An arginine flanked by two serines stands out in a loop of the target, an Arm DNA-binding domain-containing protein. That loop and the neighbouring strands form the site for a 116-residue nanobody. Every structure and outcome here is a computed prediction, untested by experiment.

Target sequence: MKTNQTFTVIFFTRKSRSVQNLLSIYVRITILGKRAEISLKRKIDAGQWDCIKGRGKGRSEEIRNLNAYLDQVQAKLLQCHSQLVHEDKIVSSNAIKTRFLGEDEVSRTLMDLELATKNGTKS

Starting nanobody: QLQLVESGGGLVQAGGSMRLSCAASGSISDSVIGWHRQAPGKQRELVAAISDVGTNYDDSVKGRFTISRDNTKNTVYLQMNSLKVEDTAVYYCARESDDYDGGFYWGQGTQVTVSS

Co-folded model of the target and the binder:
Amino acid sequence: MKTNQTFTVIFFTRKSRSVQNLLSIYVRITILGKRAEISLKRKIDAGQWDCIKGRGKGRSEEIRNLNAYLDQVQAKLLQCHSQLVHEDKIVSSNAIKTRFLGEDEVSRTLMDLELATKNGTKS
Amino acid sequence: QLQLVESGGGLVQAGGSMRLSCAASGSISDSVIGWHRQAPGKQRELVAAISDVGTNYDDSVKGRFTISRDNTKNTVYLQMNSLKVEDTAVYYCARESDDYDGGFYWGQGTQVTVSS
């Protein structure tokens, strides 16, 4: 994977207010000093997080699976960046976030069809 | 924005039991959901919270209250046993915000009144 000097991805955490020692994991996308942040909807015990590396600590199966997931998230964000460049679209942190979350027209349409065929429409 | 609707409150005698429900408008499997309460003249306080990796209880309710959830029904429950008059309060369901600004998304509340 080649380094992108104008595009950075880091993983970080925030403490839960309700459950002690629980962290929620996020990713931050930065392009030209502009940030977008995404909740990864994943939790980890504070003792298992390496804030310097932005990864889980240790070699347990749970931690290896988390770190593989974070690697996949990073790879997908790089893919979204590359896709926007090749489509000659504006490449902003928000555009990458929108593509990653599947909130572009194609992804939204497929999600709406799936929800409608299962249990009704969800906006 | 996830909508939360509480139900199950009412009047109960001391020593009795009651189950509160918090129905969410969408998935709660990745959320931290809690019950808070506010007695007259007091600040709103956390009672219990649940996530996919753990729970938390205020010391005053440990052993008497149990929080649980059913992700297929997008519902969080608070089973309250051995109720005391001091448990009288408005009980609010809350979801921790994923935003950096922090805070909670609150339901409208359900009144629980414990009579002696």

Residues are numbered sequentially along each chain, not by an antibody scheme. In the starting binder, CDR3 meets the target's Ser16, Arg17 and Ser18, and its Tyr100 lies against the target's Phe12, Arg14 and Glu37. CDR2 touches the target's Ser18 and Leu22, while CDR1 reaches its Lys43.

Can the Glu96 to Tyr mutant out-bind the starting design?

Result: No, it is predicted to fall short. In CDR3, Glu96 hydrogen-bonds to the target's Ser16 and Ser18 and to the backbone of Arg17 and Ser18. The mutant cannot be placed reliably, perhaps because a bulky ring cannot reproduce the bonds of a carboxylate.

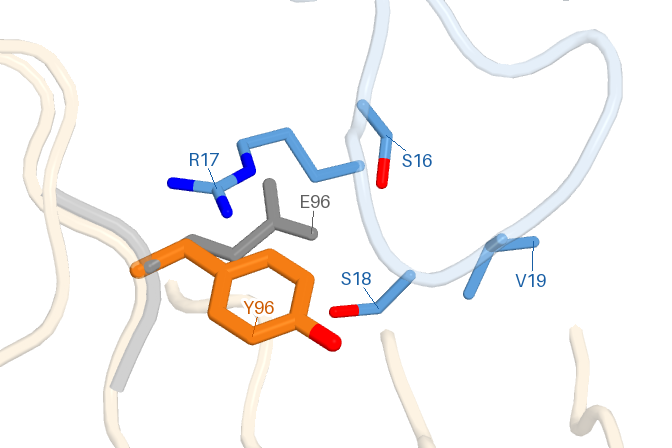
Glu96 to Tyr, laid onto the earlier pose, with the old side chain gray, the new one orange and target residues Ser16 to Val19 blue. Throughout, dashed lines are the polar contacts of just the one model drawn; the discussion ignores those that don't recur across predictions.

Does the Glu96 to Gln mutant outperform the starting design?

Result: No, it underperforms in the prediction. Glutamine keeps the shape of glutamate, yet no dependable binding arrangement emerges. This suggests that the target loop prefers a negative charge with two oxygens to accept hydrogen bonds.

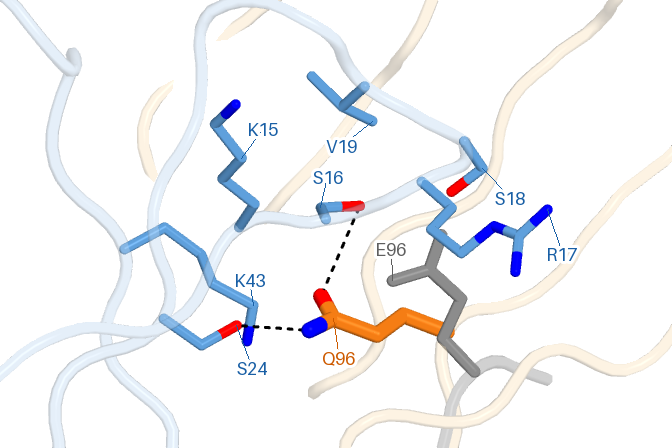
Glu96 to Gln, with target residues Lys15 to Val19, Ser24 and Lys43.

Is the Glu96 to Asp mutant a poorer binder than the starting design?

Result: Yes, it is modelled as poorer, and its placement is uncertain. Aspartate keeps the charge but is one carbon shorter, so reach probably matters too.

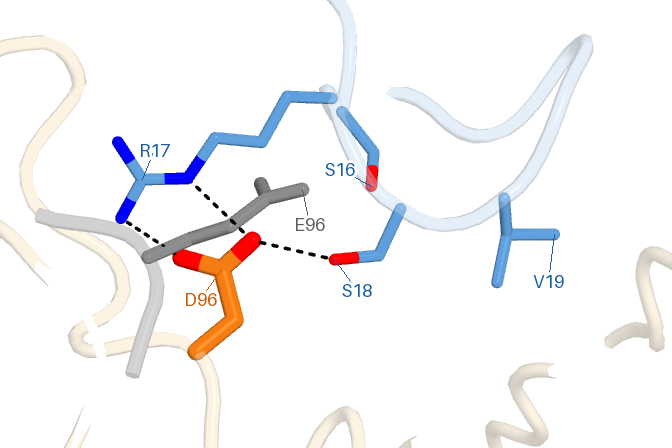
Glu96 to Asp, beside target residues Ser16 to Val19.

Do Gly54 to Asp and Glu96 to Met together weaken the interaction?

Result: Yes, the predicted interaction weakens. Gly54, in CDR2, only grazes the target's Val19, while methionine lacks the carboxylate with which Glu96 holds the loop. With no trustworthy structure for the pair, neither mutation can be singled out.

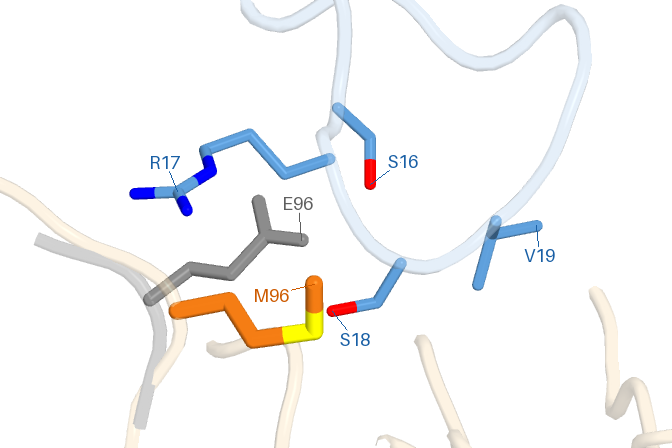
Glu96 to Met, laid onto the earlier pose, with target residues Ser16 to Val19.

If we introduce Gly54 to Lys, should we expect the binder to improve?

Result: Yes, a large improvement is expected. Where glycine offers almost nothing, lysine lies against the target's Val19 and Leu22 and forms a salt bridge with Asp45. A hydrocarbon stem with a positive tip seems well matched to this greasy patch beside an acid. The binder's Val32 and Val53 also gain contact with the target's Lys43. This mutant becomes the best design so far.

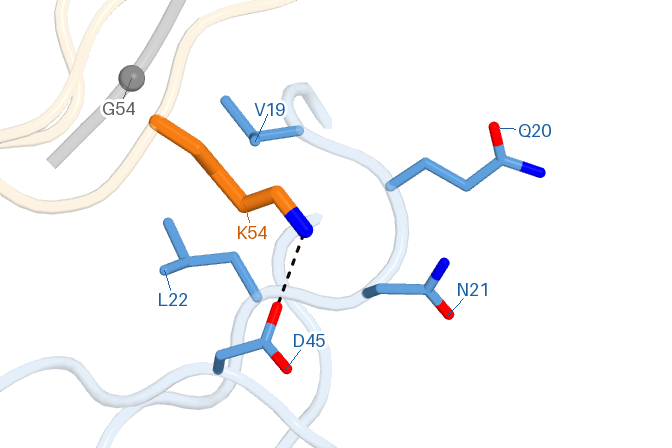
Gly54 to Lys, with target residues Val19 to Leu22 and Asp45.

If the Asp98 to Trp mutant is made, does it lose grip on the target?

Result: Yes, its modelled grip loosens. In CDR3, the backbone of Asp98 hydrogen-bonds to the target's Tyr26. Tryptophan loses that bond and rests against the target's Ser39 and Lys41, apparently a poor trade, even though the binder's Lys54 gains a bond to the target's Gln20 backbone.

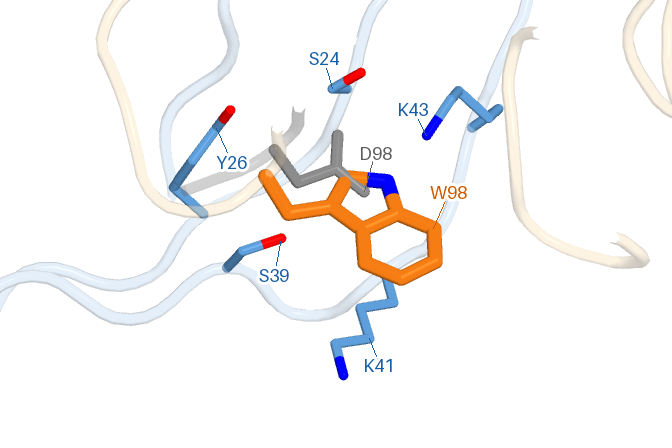
Asp98 to Trp, near the target's Tyr26, Ser39 and Lys41.

Can a mutant with Glu96 to Tyr and Asp98 to Thr out-bind the best design so far?

Result: No, it is predicted to fall far short. The residues bonding to the target's loop and Tyr26 are both replaced, and no reliable complex results. Tyr96 is unfavorable alone in the earlier background, but the share due to Thr98 is unknown.

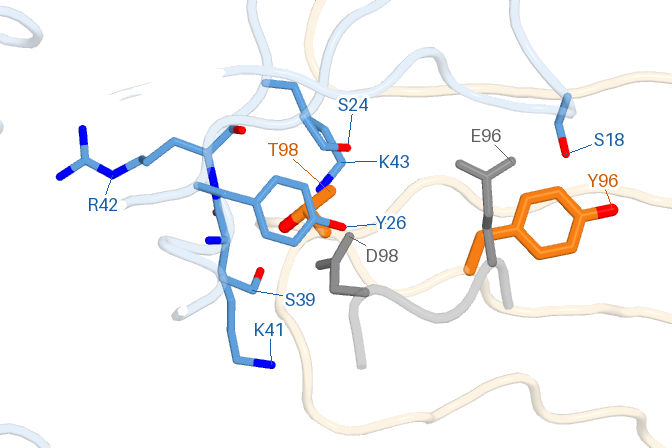
Glu96 to Tyr and Asp98 to Thr, laid onto the earlier pose, near the target's Ser18, Tyr26 and Lys41.

Does the Gly102 to Ala mutant outperform the best design so far?

Result: No, they are computed to perform alike. Gly102, in CDR3, makes a backbone hydrogen bond to the target's Arg17, whereas alanine has no lasting contact. The bond appears dispensable, though glycine is retained.

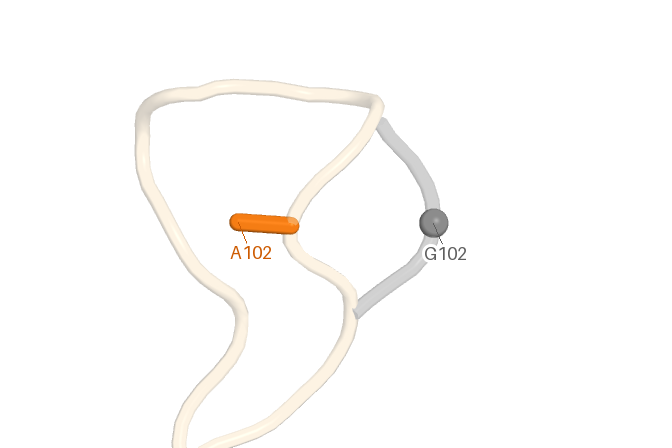
Gly102 to Ala, with the old binder laid onto the new pose and no target residue close enough to draw.

Is the Thr55 to Tyr mutant a poorer binder than the best design so far?

Result: No, it is predicted to be equivalent. Either side chain at this CDR2 position merely brushes the target's Val19, so the ring seems to add little. The binder's Lys54 loses its contact with that valine at no evident cost, and Thr55 stays.

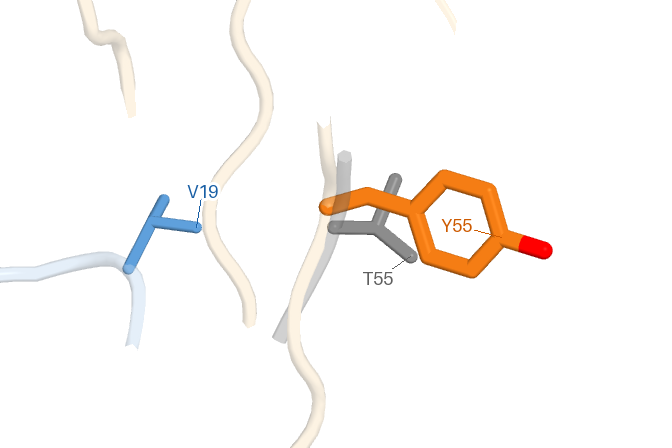
Thr55 to Tyr, beside the target's Val19.

Does Val32 to Glu weaken the interaction?

Result: Yes, the computed interaction weakens greatly. Val32, in CDR1, sits against the target's Lys43. An acid might seem a natural partner for lysine, but the mutant finds no convincing position. One possibility is that a charge is costly to bury here.

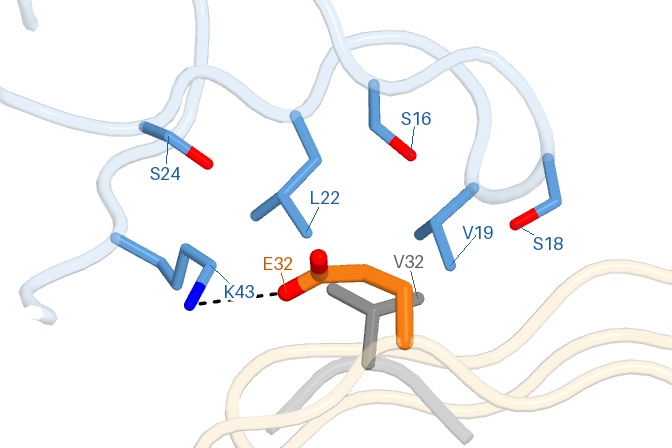
Val32 to Glu, near the target's Val19, Leu22 and Lys43.

Should Val32 to Ile together with Asn56 to Ser make a better binder?

Result: Yes, improvement is expected. Isoleucine keeps the contact with the target's Lys43 and also reaches Leu22. In CDR2, Ser56 still touches the target's Val19 but bonds to the backbone of Gln20, where asparagine bonds to that of Ser18. The binder's Lys54 and Tyr100 gain hydrogen bonds to the target's Gln20 and Arg14, respectively. Neither mutation is tested alone, and both are carried forward.

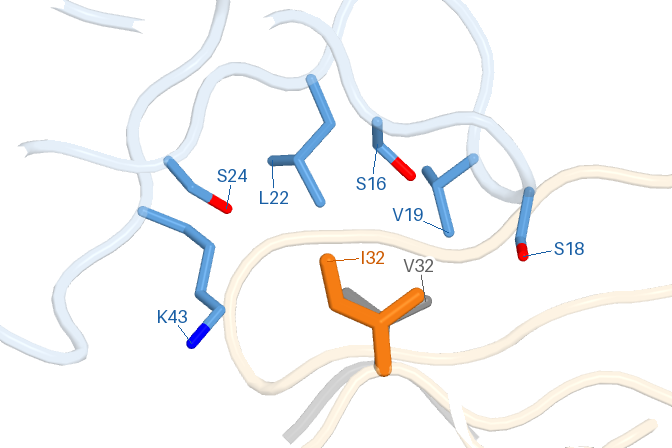
Val32 to Ile, near the target's Val19, Leu22 and Lys43.

Does the binder lose grip if Asp98 is changed to Glu?

Result: No, its predicted grip stays about the same. The backbone bond to the target's Tyr26 survives, while the salt bridge that Asp98 now makes with the target's Lys41 gives way to packing against Ser39 and Lys41. Elsewhere, Lys54 gains contact with the target's Asn21 and Tyr100 loses its bond to the target's Arg14. These shifts may offset one another, and Asp98 is kept.

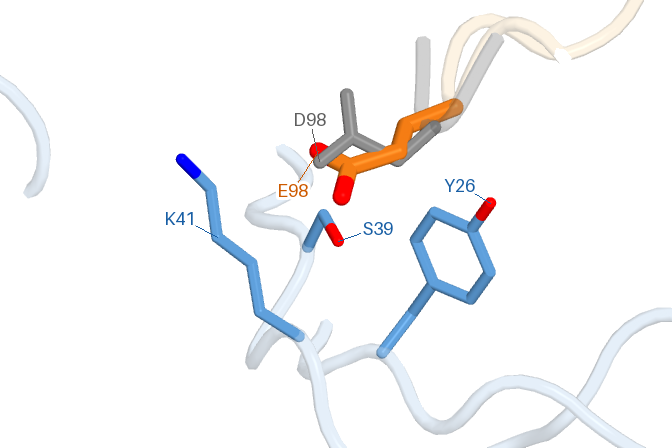
Asp98 to Glu, with the target's Tyr26, Ser39 and Lys41.

Can a mutant with Ser56 to Phe and Gly102 to Glu out-bind the best design so far?

Result: No, it falls short in the prediction. Phenylalanine still touches the target's Val19, but the hydrogen bond to Gln20 disappears, and Glu102 loses the bond to the target's Arg17. Alanine at 102 loses that bond harmlessly, so the bulky ring or the added charge may be responsible.

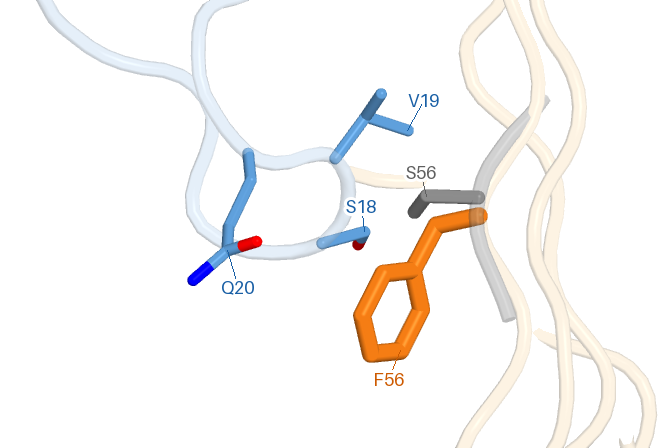
Ser56 to Phe, with the target's Ser18, Val19 and Gln20.

Does the Ala49 to Tyr mutant improve on the best design so far?

Result: No, it is modelled to underperform. Both side chains at this CDR2 position touch the target's Ser18, and in the mutant the binder's Phe104 does too. The contacts do not explain the decline, although crowding is plausible.

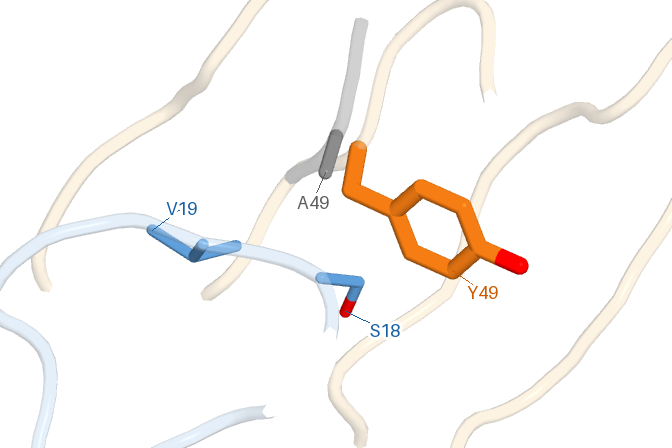
Ala49 to Tyr, beside the target's Ser18 and Val19.

Is the Ile32 to Pro mutant a poorer binder than the best design so far?

Result: Yes, it is predicted to be far poorer. Proline stays against the target's Lys43 but exchanges Leu22 for Val19. That seems too small a change for so large a drop, so proline may also distort the CDR1 backbone.

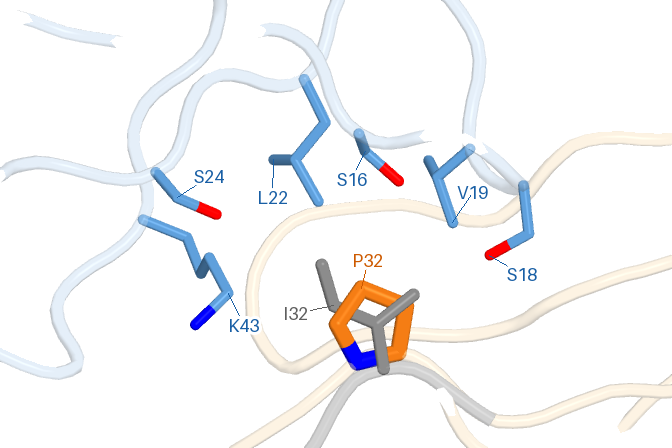
Ile32 to Pro, near the target's Val19, Leu22 and Lys43.

Does Ser56 to Gly weaken the interaction?

Result: No, the computed interaction is essentially unaffected. Glycine gives up the bond to the target's Gln20 and scarcely reaches Val19, which suggests that these contacts contribute little. Ser56 remains.

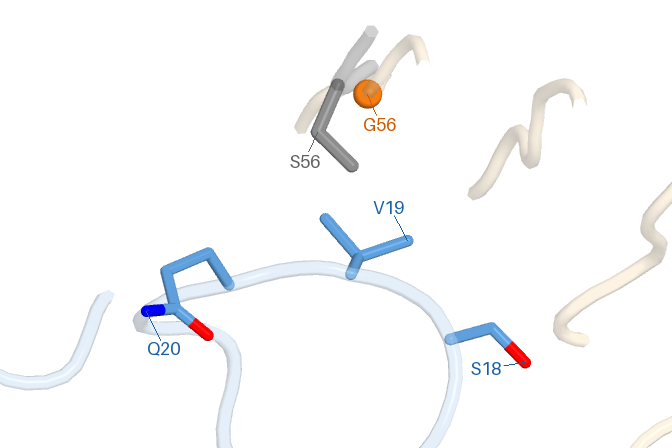
Ser56 to Gly, with the target's Ser18, Val19 and Gln20.

With Ser97 changed to Pro, is the binder likely to do better?

Result: Yes, better binding is expected. Ser97, in CDR3, has no persistent contact, whereas proline rests against the target's Arg17. Its rigid ring may also steady the neighbouring Glu96 and Asp98. The binder's Ala49, Ser56 and Asp98 gain packing against the target's Val19, Gln20 and Lys41, respectively, while Lys54 and Tyr100 lose their bonds to the target's Gln20 and Arg14. Pro97 is kept.

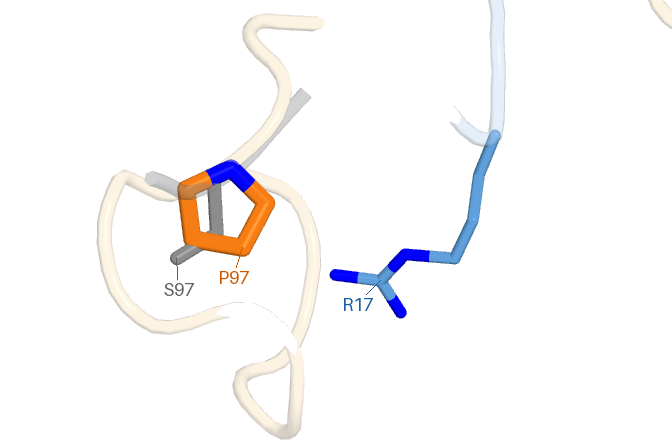
Ser97 to Pro, beside the target's Arg17.

The best design overall combines Val32 to Ile, Gly54 to Lys, Asn56 to Ser and Ser97 to Pro. It is predicted to bind far better than the start, with a confidently modelled interface.

Final sequence: QLQLVESGGGLVQAGGSMRLSCAASGSISDSIIGWHRQAPGKQRELVAAISDVKTSYDDSVKGRFTISRDNTKNTVYLQMNSLKVEDTAVYYCAREPDDYDGGFYWGQGTQVTVSS

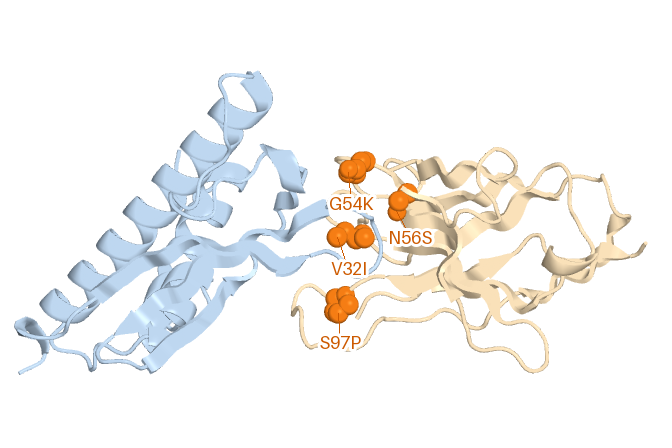
The final complex, with the target pale blue, the binder pale orange and the side chains that differ from the start as orange spheres.

Against this target, the predictions favor a binder that holds the Ser16 to Ser18 loop with glutamate at 96, where both charge and length seem to matter, and has proline beside it at 97. They favor lysine at 54, reaching across the target's Val19 and Leu22 to Asp45, and a branched hydrophobic residue at 32. Either acid suits 98, keeping the backbone bond to the target's Tyr26. The binder's Tyr100 covers the nearby strands, though no mutant tests it.

Position 55 tolerates tyrosine, and small residues serve at 56 and 102. The predictions advise against replacing Glu96, putting glutamate or proline at 32, placing a large aromatic at 49 or 98, or pairing Phe56 with Glu102.